Student: The target is 5-formyltetrahydrofolate cyclo-ligase from the Terrabacteria group: MNKELLREKYKLIRKSITEKNIKDNIIYNKVINDDIVKKCSTILIYASFKDEVDTLKLIKFFLQNKRVAVPKIENNNMNFYYIKSLEELKSGYFGILEPVSNDLVTDFSNCVCITPGICFDLNGNRIGYGKGFYDKFFNEVDIYKIGLCYKKCLVRKIDVNKFDKTVEKVITD

The starting binder is a nanobody: QVQLVESGGGLVQAGGSLRLSCAASGSVSSIKLTGWYRQAPGKQRELVAAILRRGGTIYADSVKGRFTLSRDNAKNTVYLQMNSLKPEDTAVYYCNVLAVQEYWGQGTQVTVSS

Predicted starting complex, target first:
């Protein structure tokens, strides 16, 4: 099954997920208890939108004792900006929360990237939204990557090209 | 199947150095990350340091500046150089490899005397 067909299918599956609050809480607890997450100093994390796995609780938790950065798309490039609170996220393009901060992340040592995706496979391959922002970012930055998806969005196999980057770990409910 | 053999542990005085080795054998393709964990008596196992396939590293704050990871890809071996050792570093050190699934070594004891 090609990437576009997987993308369309699993967008619908994710939109229909039941018991989202329970599943988000299971994923939350698995993320905060990951051994590498516990020891890293900086979390790069998306601000969840619509039917994505919820990350706003994770952001609030991590701000207590870590540096947290949230992505912003600028001129077809993705950059991460540090935030000090959820109030530094404002509604931007299509209602997606983005940081108002100017504090750009340039040092990626001891970082973990919490990575969104429509679906993942067991090898850590990912179907994103079709713009390749995370693949471009990961090509330039070598960072520990955790993908979040609901169990129903974990597929057996995703066909990849040479520019696609895998995540090291996939966390599901 | 991946098998891991740790070596290089032992007894050392505070301020001393040890070098741990983790040699991987078997089906070593697709290793994404190799790490060192430690467990002191009565404590939970914790990450010490990890190295990604492309060389990126993560260190626990308690060991930054004192411990250094390196890798020999030809030997499928990851090294942990431990300098300026403290009694608080006393633990069993475990090699861990993340691929499709996770593999653990048997552990090697490091004891730092005052």
């Amino acid at each position: 099954m090609n990437k576009e067909l997987l993308r369309e299918k699993y967008k619908l599956i994710r939109k229909s997920i039941t018991e989202k609050n329970i599943k988000d809480n299971i994923i939350y607890n698995k993320v905060i208890n990951d051994d590498i997450v516990k020891k890293c100093s900086t979390i790069l994390i998306y601000a969840s939108f619509k039917d994505e796995v919820d990350t706003l609780k994770l952001i609030k938790f991590f701000l207590q004792n870590k540096r947290v950065a949230v992505p912003k798309i600028e001129n077809n490039n993705m950059n991460f900006y540090y935030i000090k609170s959820l109030e530094e996220l404002k509604s931007g393009y299509f209602g997606i929360l983005e940081p108002v901060s100017n504090d750009l992340v340039t040092d990626f040592s001891n970082c973990v990237c919490i990575t969104p995706g429509i679906c993942f496979d067991l090898n850590g391959n990912r179907i994103g939204y079709g713009k390749g922002f995370y693949d471009k970012f990961f090509n330039e930055v070598d960072i520990y990557k955790i993908g979040l998806c609901y169990k129903k969005c974990l597929v057996r196999k995703i066909d990849v090209n040479k520019f696609d980057k895998t995540v090291e770990k996939v966390i599901t409910d | 199947q991946v098998q891991l053999v740790e070596s290089g542990g032992g007894l050392v005085q505070a301020g001393g150095s040890l070098r741990l080795s983790c040699a991987a054998s078997g089906s070593v393709s697709s290793i994404k990350l190799t790490g060192w964990y430690r467990q002191a008596p009565g404590k939970q196992r914790e990450l010490v340091a990890a190295i990604l396939r492309r060389g990126g590293t993560i260190y626990a704050d308690s060991v930054k500046g004192r411990f250094t990871l390196s890798r020999d890809n030809a030997k499928n071996t990851v090294y942990l150089q431990m300098n300026s050792l403290k009694p608080e570093d006393t633990a069993v050190y475990y090699c861990n490899v993340l691929a499709v699934q996770e593999y653990w070594g048997q552990g090697t004891q490091v004891t730092v005397s005052s």

How does it sit on the target?

Tutor: The structures and every gain or loss in binding are computed, with no measurement to confirm them. Numbering runs sequentially along each chain, without an antibody scheme.

In the binder's CDR2 loop, Leu52 lies against target Asp142, Ile143, Tyr144 and Glu168. Target Asp142 forms a salt bridge with binder Arg54 and hydrogen bonds with the backbones of Gly55 and Gly56, while binder Ile58 rests on target Asn110 and Tyr144. From CDR1, Lys32 bonds to the target backbone at Asn123 and Val167, and Leu33 meets target Ile36 and Tyr144. Leu98 in CDR3 touches target Glu168. Framework residues Tyr37, Glu46 and Leu47 cover the target's helical Asp35, Ile36 and Lys39.

Student: With that as the baseline, what do Gly55Ser and Leu98Arg do?

Tutor: Predicted binding is far weaker. The mutant has no reliable placement, so the fate of the contacts with target Asp142 and Glu168 is unknown. Arginine might seem a natural partner for that glutamate, but either replacement could be the problem.

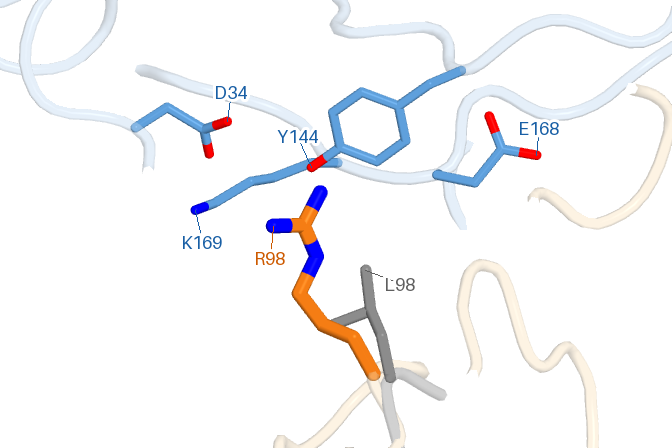
Leu98Arg laid onto the earlier design's pose, with the old side chain gray, the new one orange, and target Asp34, Tyr144, Glu168 and Lys169 blue. Each close-up shows one of several predicted models, with close polar atoms joined by dashes; the text goes by what most predictions agree on, which may be fewer bonds.

Student: What about Leu52His with Gly56His?

Tutor: The pair comes out far behind in the prediction, with no dependable pose. A polar ring may fit poorly where leucine lay against target Ile143 and Tyr144, or the second ring may crowd target Asp142.

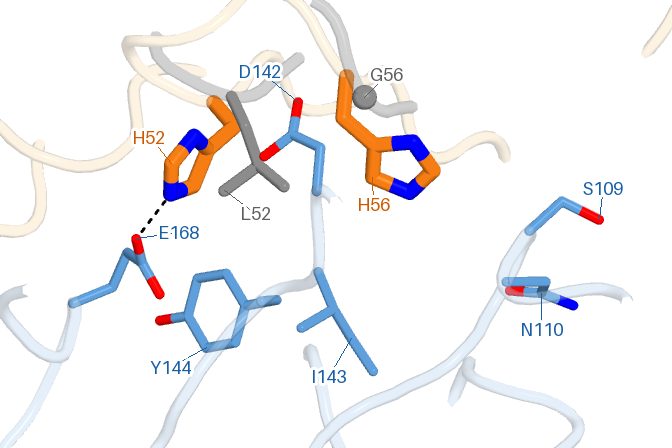
Leu52His and Gly56His near target Asn110, Asp142, Ile143, Tyr144 and Glu168.

Student: And Leu52Phe with Gly55Asn?

Tutor: This mutant underperforms badly in silico, and its position on the target is uncertain. Phenylalanine keeps leucine's hydrophobic character but may be too broad. Alternatively, asparagine may disturb the backbone shape that lets binder Gly55 bond to target Asp142.

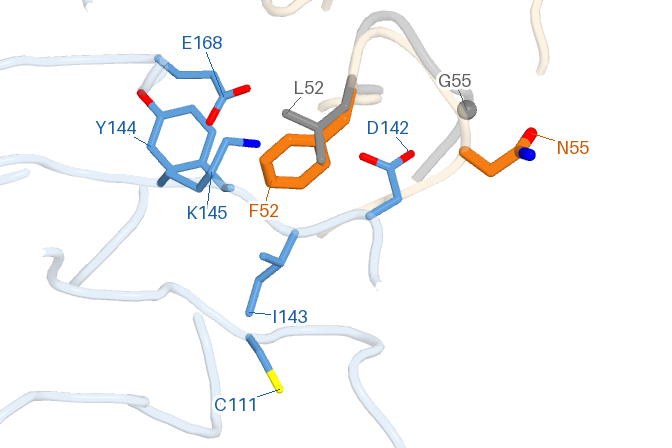
Leu52Phe and Gly55Asn among target Asp142, Ile143, Tyr144 and Glu168.

Student: What does Arg54Tyr do alone?

Tutor: Predicted binding is weaker. Arginine pairs with target Asp142 and bonds to the backbone of target Phe138. Tyrosine gives up both interactions, although it touches target Asp142 and Lys165 and its backbone bonds to the aspartate. Elsewhere, binder Lys32 gains contacts, while Ile58 and Tyr59 lose theirs with target Asn110. The salt bridge seems worth having, even with target Lys145 and Lys165 near the arginine's positive charge.

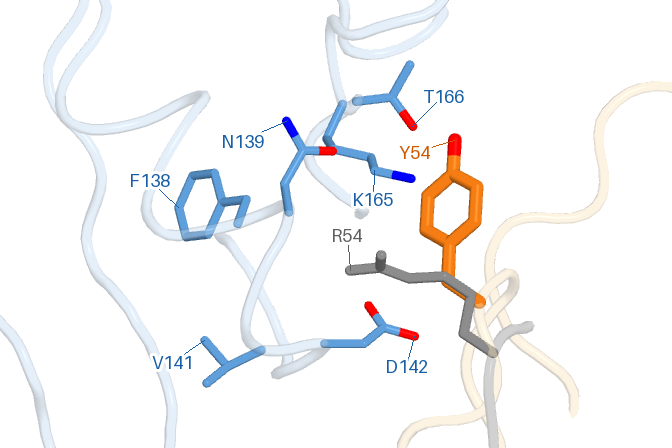
Arg54Tyr with target Phe138, Asp142 and Lys165.

Student: How do Leu52Asn and Tyr59Asn fare?

Tutor: They fall far behind in the prediction, and no trustworthy complex emerges. Asparagine is probably a poor substitute for leucine's nonpolar surface. Binder Tyr59 bonds to target Asn110 through its backbone, so that contact says little about changing its side chain.

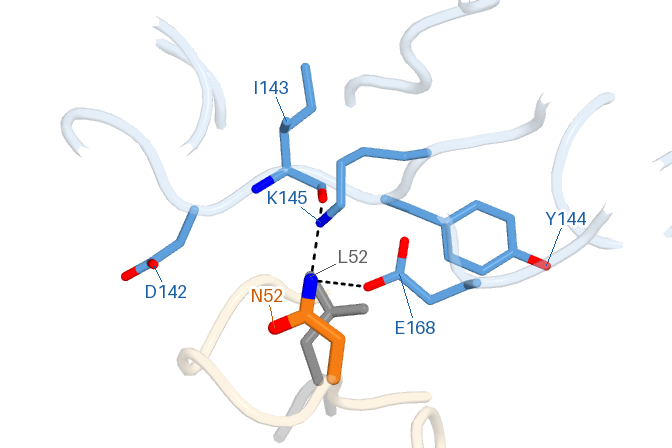
Leu52Asn beside target Asp142, Ile143, Tyr144, Lys145 and Glu168.

Student: What happens with Gly56Val and Val100Ile?

Tutor: Predicted binding is much weaker, with no clear docking arrangement. In the baseline, binder Gly56 bonds to target Asp142, whereas Val100 only grazes target Leu122 and Asn123. A branched, nonpolar side chain beside the aspartate is a plausible cause, though this pair cannot establish it.

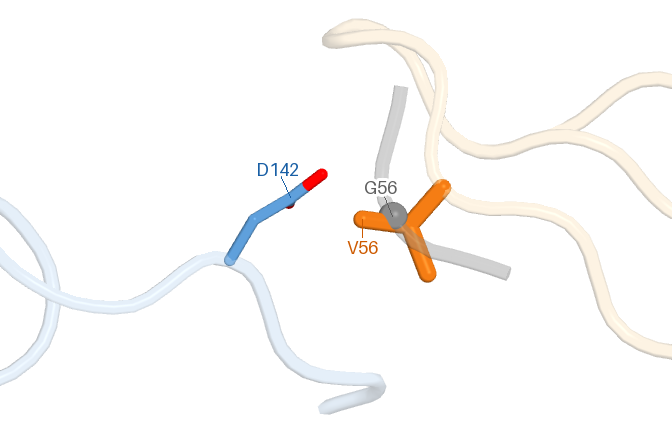
Gly56Val next to target Asp142.

Student: And Leu52Asn combined with Val100Gly?

Tutor: It underperforms by a wide margin in silico and cannot be placed with confidence. Both mutants carrying Leu52Asn do poorly, which casts suspicion on losing leucine's fit against target Ile143 and Tyr144, but each includes another replacement.

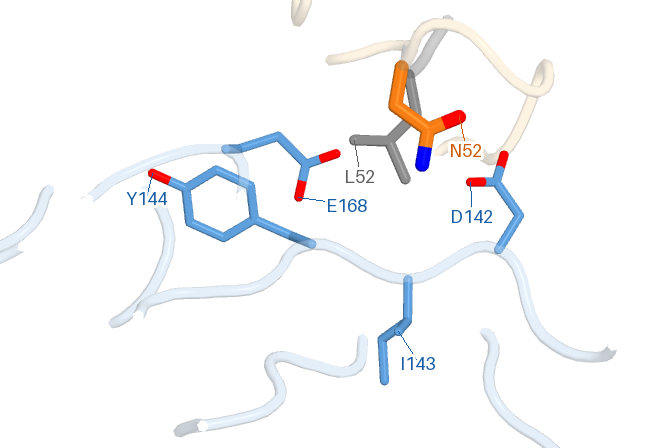
Leu52Asn laid onto the earlier design's pose, with target Asp142, Ile143, Tyr144 and Glu168.

Student: What about Ile58Tyr with Val100Ile?

Tutor: This mutant comes out ahead in the prediction and becomes the baseline. Binder Tyr58 keeps the contacts with target Asn110 and Tyr144, reaches Ile36, and hydrogen-bonds to the target backbone at Cys111 and Tyr144. Tyrosine offers a ring for packing and a hydroxyl for exposed backbone groups, which probably suits this site. Binder Ile100 settles against target Asn123.

Elsewhere, binder Tyr37 gains a hydrogen bond to target Asp35, while Glu46 loses its salt bridge to target Lys39 and Tyr59 its bond to target Asn110. The gain belongs to the pair, and both replacements carry forward.

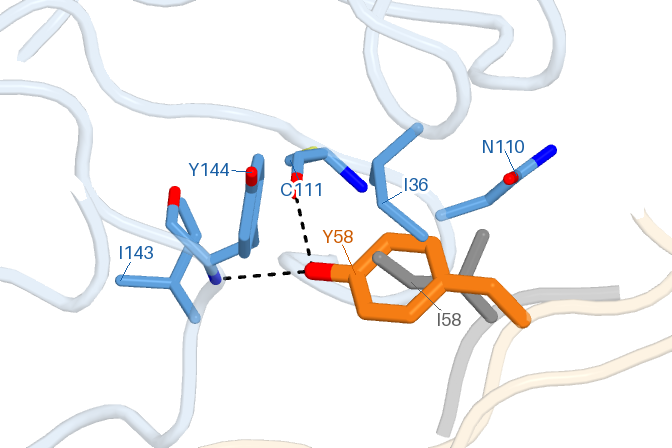
Ile58Tyr with target Ile36, Asn110, Cys111 and Tyr144.

Student: On that baseline, what do Ala50Pro and Leu52Pro do?

Tutor: Predicted binding is far weaker, and no credible pose remains. Binder Ala50 only brushes target Ile36, but Leu52 lies along target Asp142 through Tyr144. Proline restricts the backbone and removes its amide hydrogen, so either replacement could distort the start of CDR2.

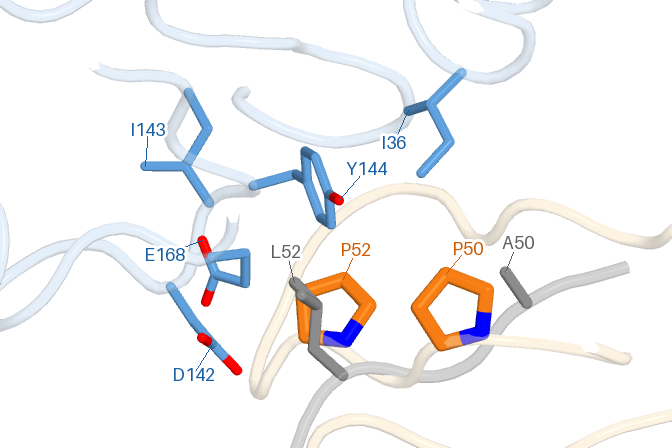
Ala50Pro and Leu52Pro near target Ile36, Asp142, Ile143 and Tyr144.

Student: How about Leu33Val and Leu98Met?

Tutor: Together they outperform the baseline in silico, and both are kept. The shorter Val33 stays on target Tyr144 and trades Ile36 for Glu168. Met98 only skims that glutamate, where leucine rested on it. Binder Ala50 now meets target Ile36, Lys32 swaps its bond to target Val167 for one to Thr166, and Leu52 leaves target Glu168. This looks like a shared repacking, with neither replacement separately responsible as far as we can tell.

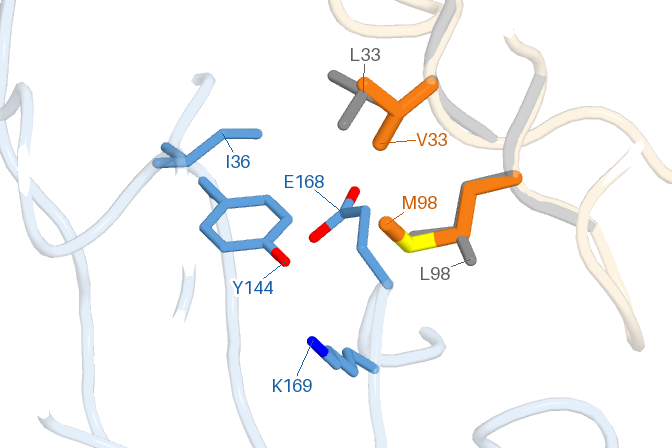
Leu33Val and Leu98Met with target Ile36, Tyr144, Glu168 and Lys169.

Student: What does Ile100Tyr change?

Tutor: It comes out behind in the prediction. Both side chains lie against target Asn123, so the contacts do not explain the loss.

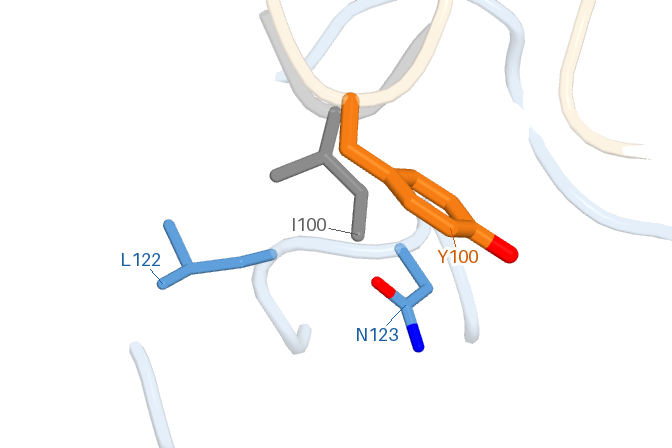
Ile100Tyr beside target Leu122 and Asn123.

Student: And Lys32Val?

Tutor: Predicted binding becomes far weaker, and the binder has no convincing placement. Lysine bonds to target Thr166 and the backbone of Asn123 while lying against Glu168. Valine has neither the reach nor a side-chain donor, which likely accounts for the loss.

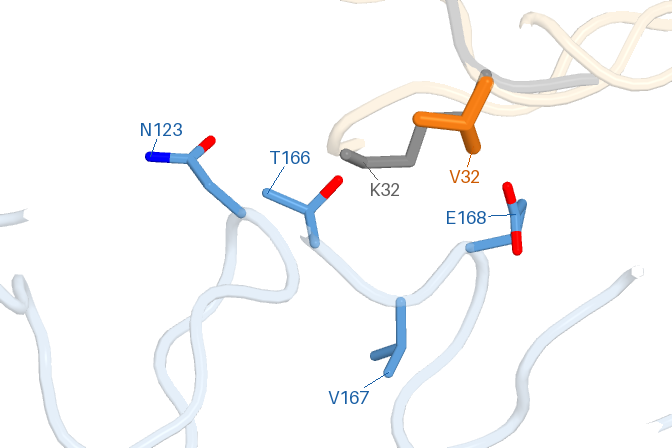
Lys32Val laid onto the earlier design's pose, with target Asn123, Thr166, Val167 and Glu168.

Student: How does Tyr58Val compare?

Tutor: It underperforms heavily in silico. Valine still touches target Ile36 and Asn110, but loses the packing and backbone hydrogen bonds at Cys111 and Tyr144. Some earlier contacts return, including the salt bridge from binder Glu46 to target Lys39, without making up the difference. This single replacement suggests that tyrosine's length and hydroxyl matter.

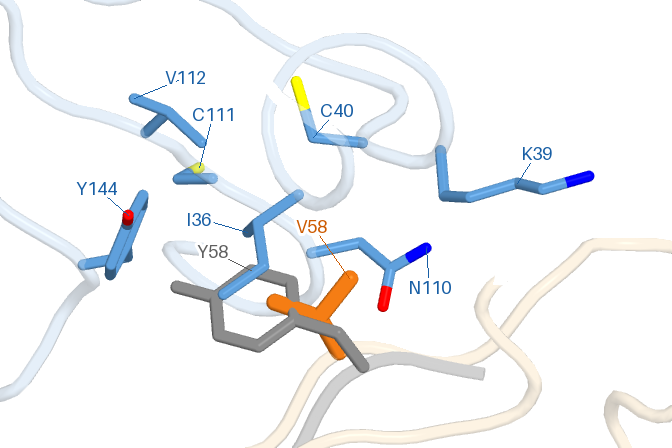
Tyr58Val among target Ile36, Asn110, Cys111 and Tyr144.

Student: What about Gly56Ser?

Tutor: Predicted binding is stronger, so Ser56 joins the baseline. It keeps glycine's backbone bond to target Asp142, nestles against that residue, and adds hydrogen bonds to its side chain and backbone. A small hydroxyl-bearing side chain appears to suit a spot where histidine or valine may have been too bulky.

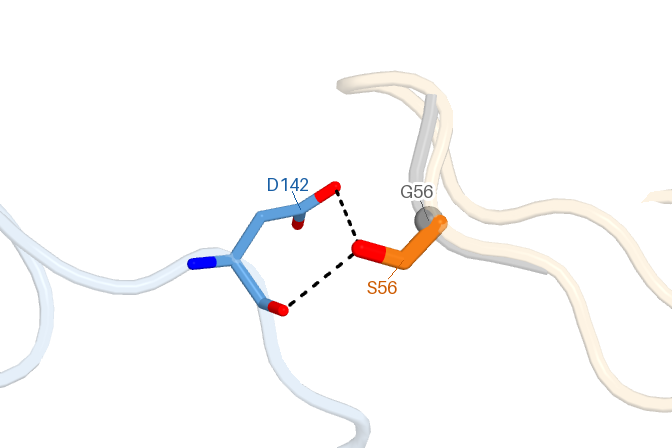
Gly56Ser next to target Asp142.

Student: What if Tyr58Ile and Ile100Val restore those starting residues?

Tutor: The mutant lands far behind in the prediction. Tyr58 touches target Ile36, Cys40, Asn110, Cys111 and Tyr144, whereas isoleucine retains only Asn110 and loses the backbone bonds. Val100 draws back to a glancing contact with target Leu122 and Asn123. Binder Tyr37 also loses its bond to target Asp35.

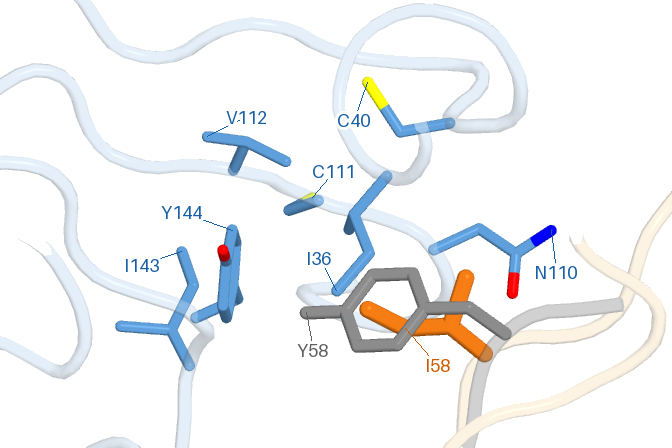
Tyr58Ile with target Ile36, Cys40, Asn110, Cys111 and Tyr144.

Student: And Ile100Val by itself?

Tutor: Predicted binding is about the same, and the baseline keeps Ile100. Loosening the contact with target Asn123 apparently costs little. That points to position 58 as the main cause of the preceding loss, and probably of the earlier gain from Ile58Tyr with Val100Ile.

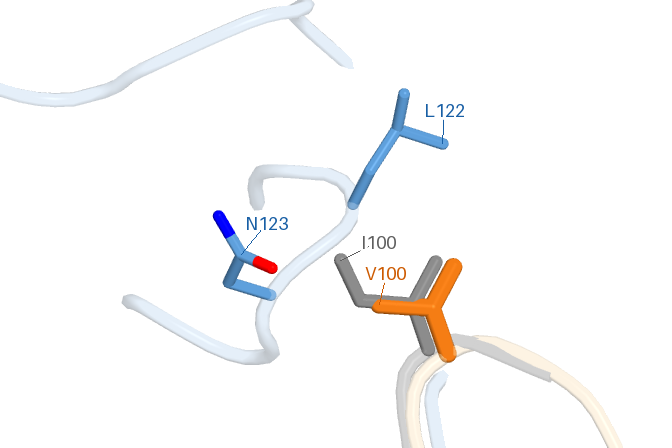
Ile100Val beside target Leu122 and Asn123.

Student: What do Leu52Lys and Ile100Leu do?

Tutor: They underperform severely in silico, leaving the pose unresolved. Lysine would bring a charge where leucine covers target Ile143 and Tyr144, which may be costly. An effect from Leu100 near target Asn123 cannot be excluded.

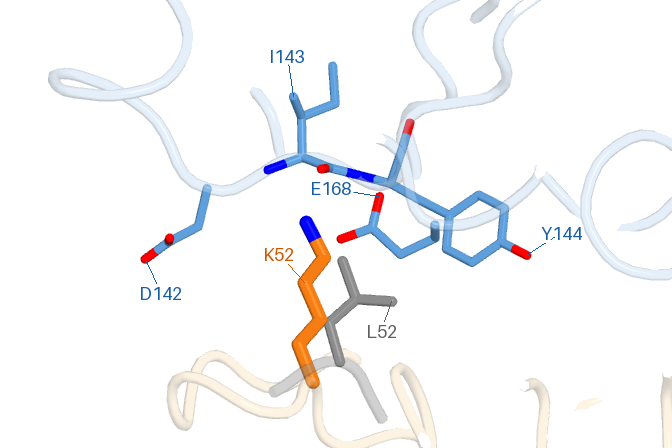
Leu52Lys near target Asp142, Ile143, Tyr144 and Glu168.

Student: Which design is best overall?

Tutor: The one carrying Leu33Val, Gly56Ser, Ile58Tyr, Leu98Met and Val100Ile, whose predicted binding is far stronger than the starting design's and whose interface is modelled with confidence: QVQLVESGGGLVQAGGSLRLSCAASGSVSSIKVTGWYRQAPGKQRELVAAILRRGSTYYADSVKGRFTLSRDNAKNTVYLQMNSLKPEDTAVYYCNVMAIQEYWGQGTQVTVSS

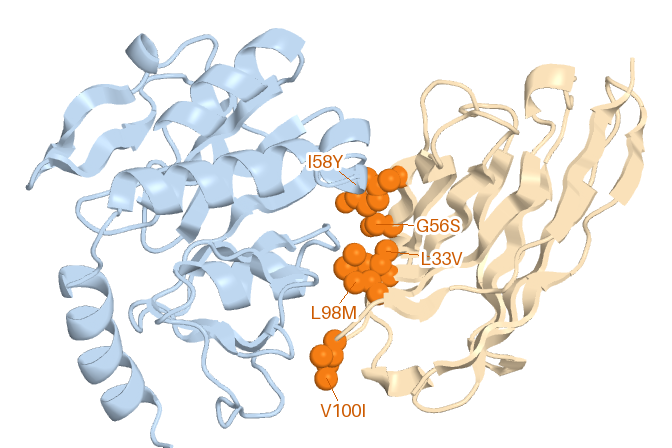
The whole final complex, with the target pale blue, the binder pale orange, and side chains that differ from the start as orange spheres.

Student: So what does this target want from a binder?

Tutor: The predictions favor hydrogen bonding around a snug patch on target Ile143 and Tyr144. On the binder, that means tyrosine at 58 to reach the target backbone at Cys111 and Tyr144, and lysine at 32 to reach target Asn123 and Thr166. Target Asp142 is best served by arginine at binder position 54 and a small, polar serine at 56. Binder Val33 and Met98 are favored as a pair, and position 100 accepts isoleucine or valine about equally.

The predictions disfavor short aliphatic side chains at 32 and 58, and tyrosine at 54 or 100. They also support keeping binder Leu52 and Gly55 and avoiding bulk at 56 or prolines at 50 and 52, though that evidence comes only from paired replacements.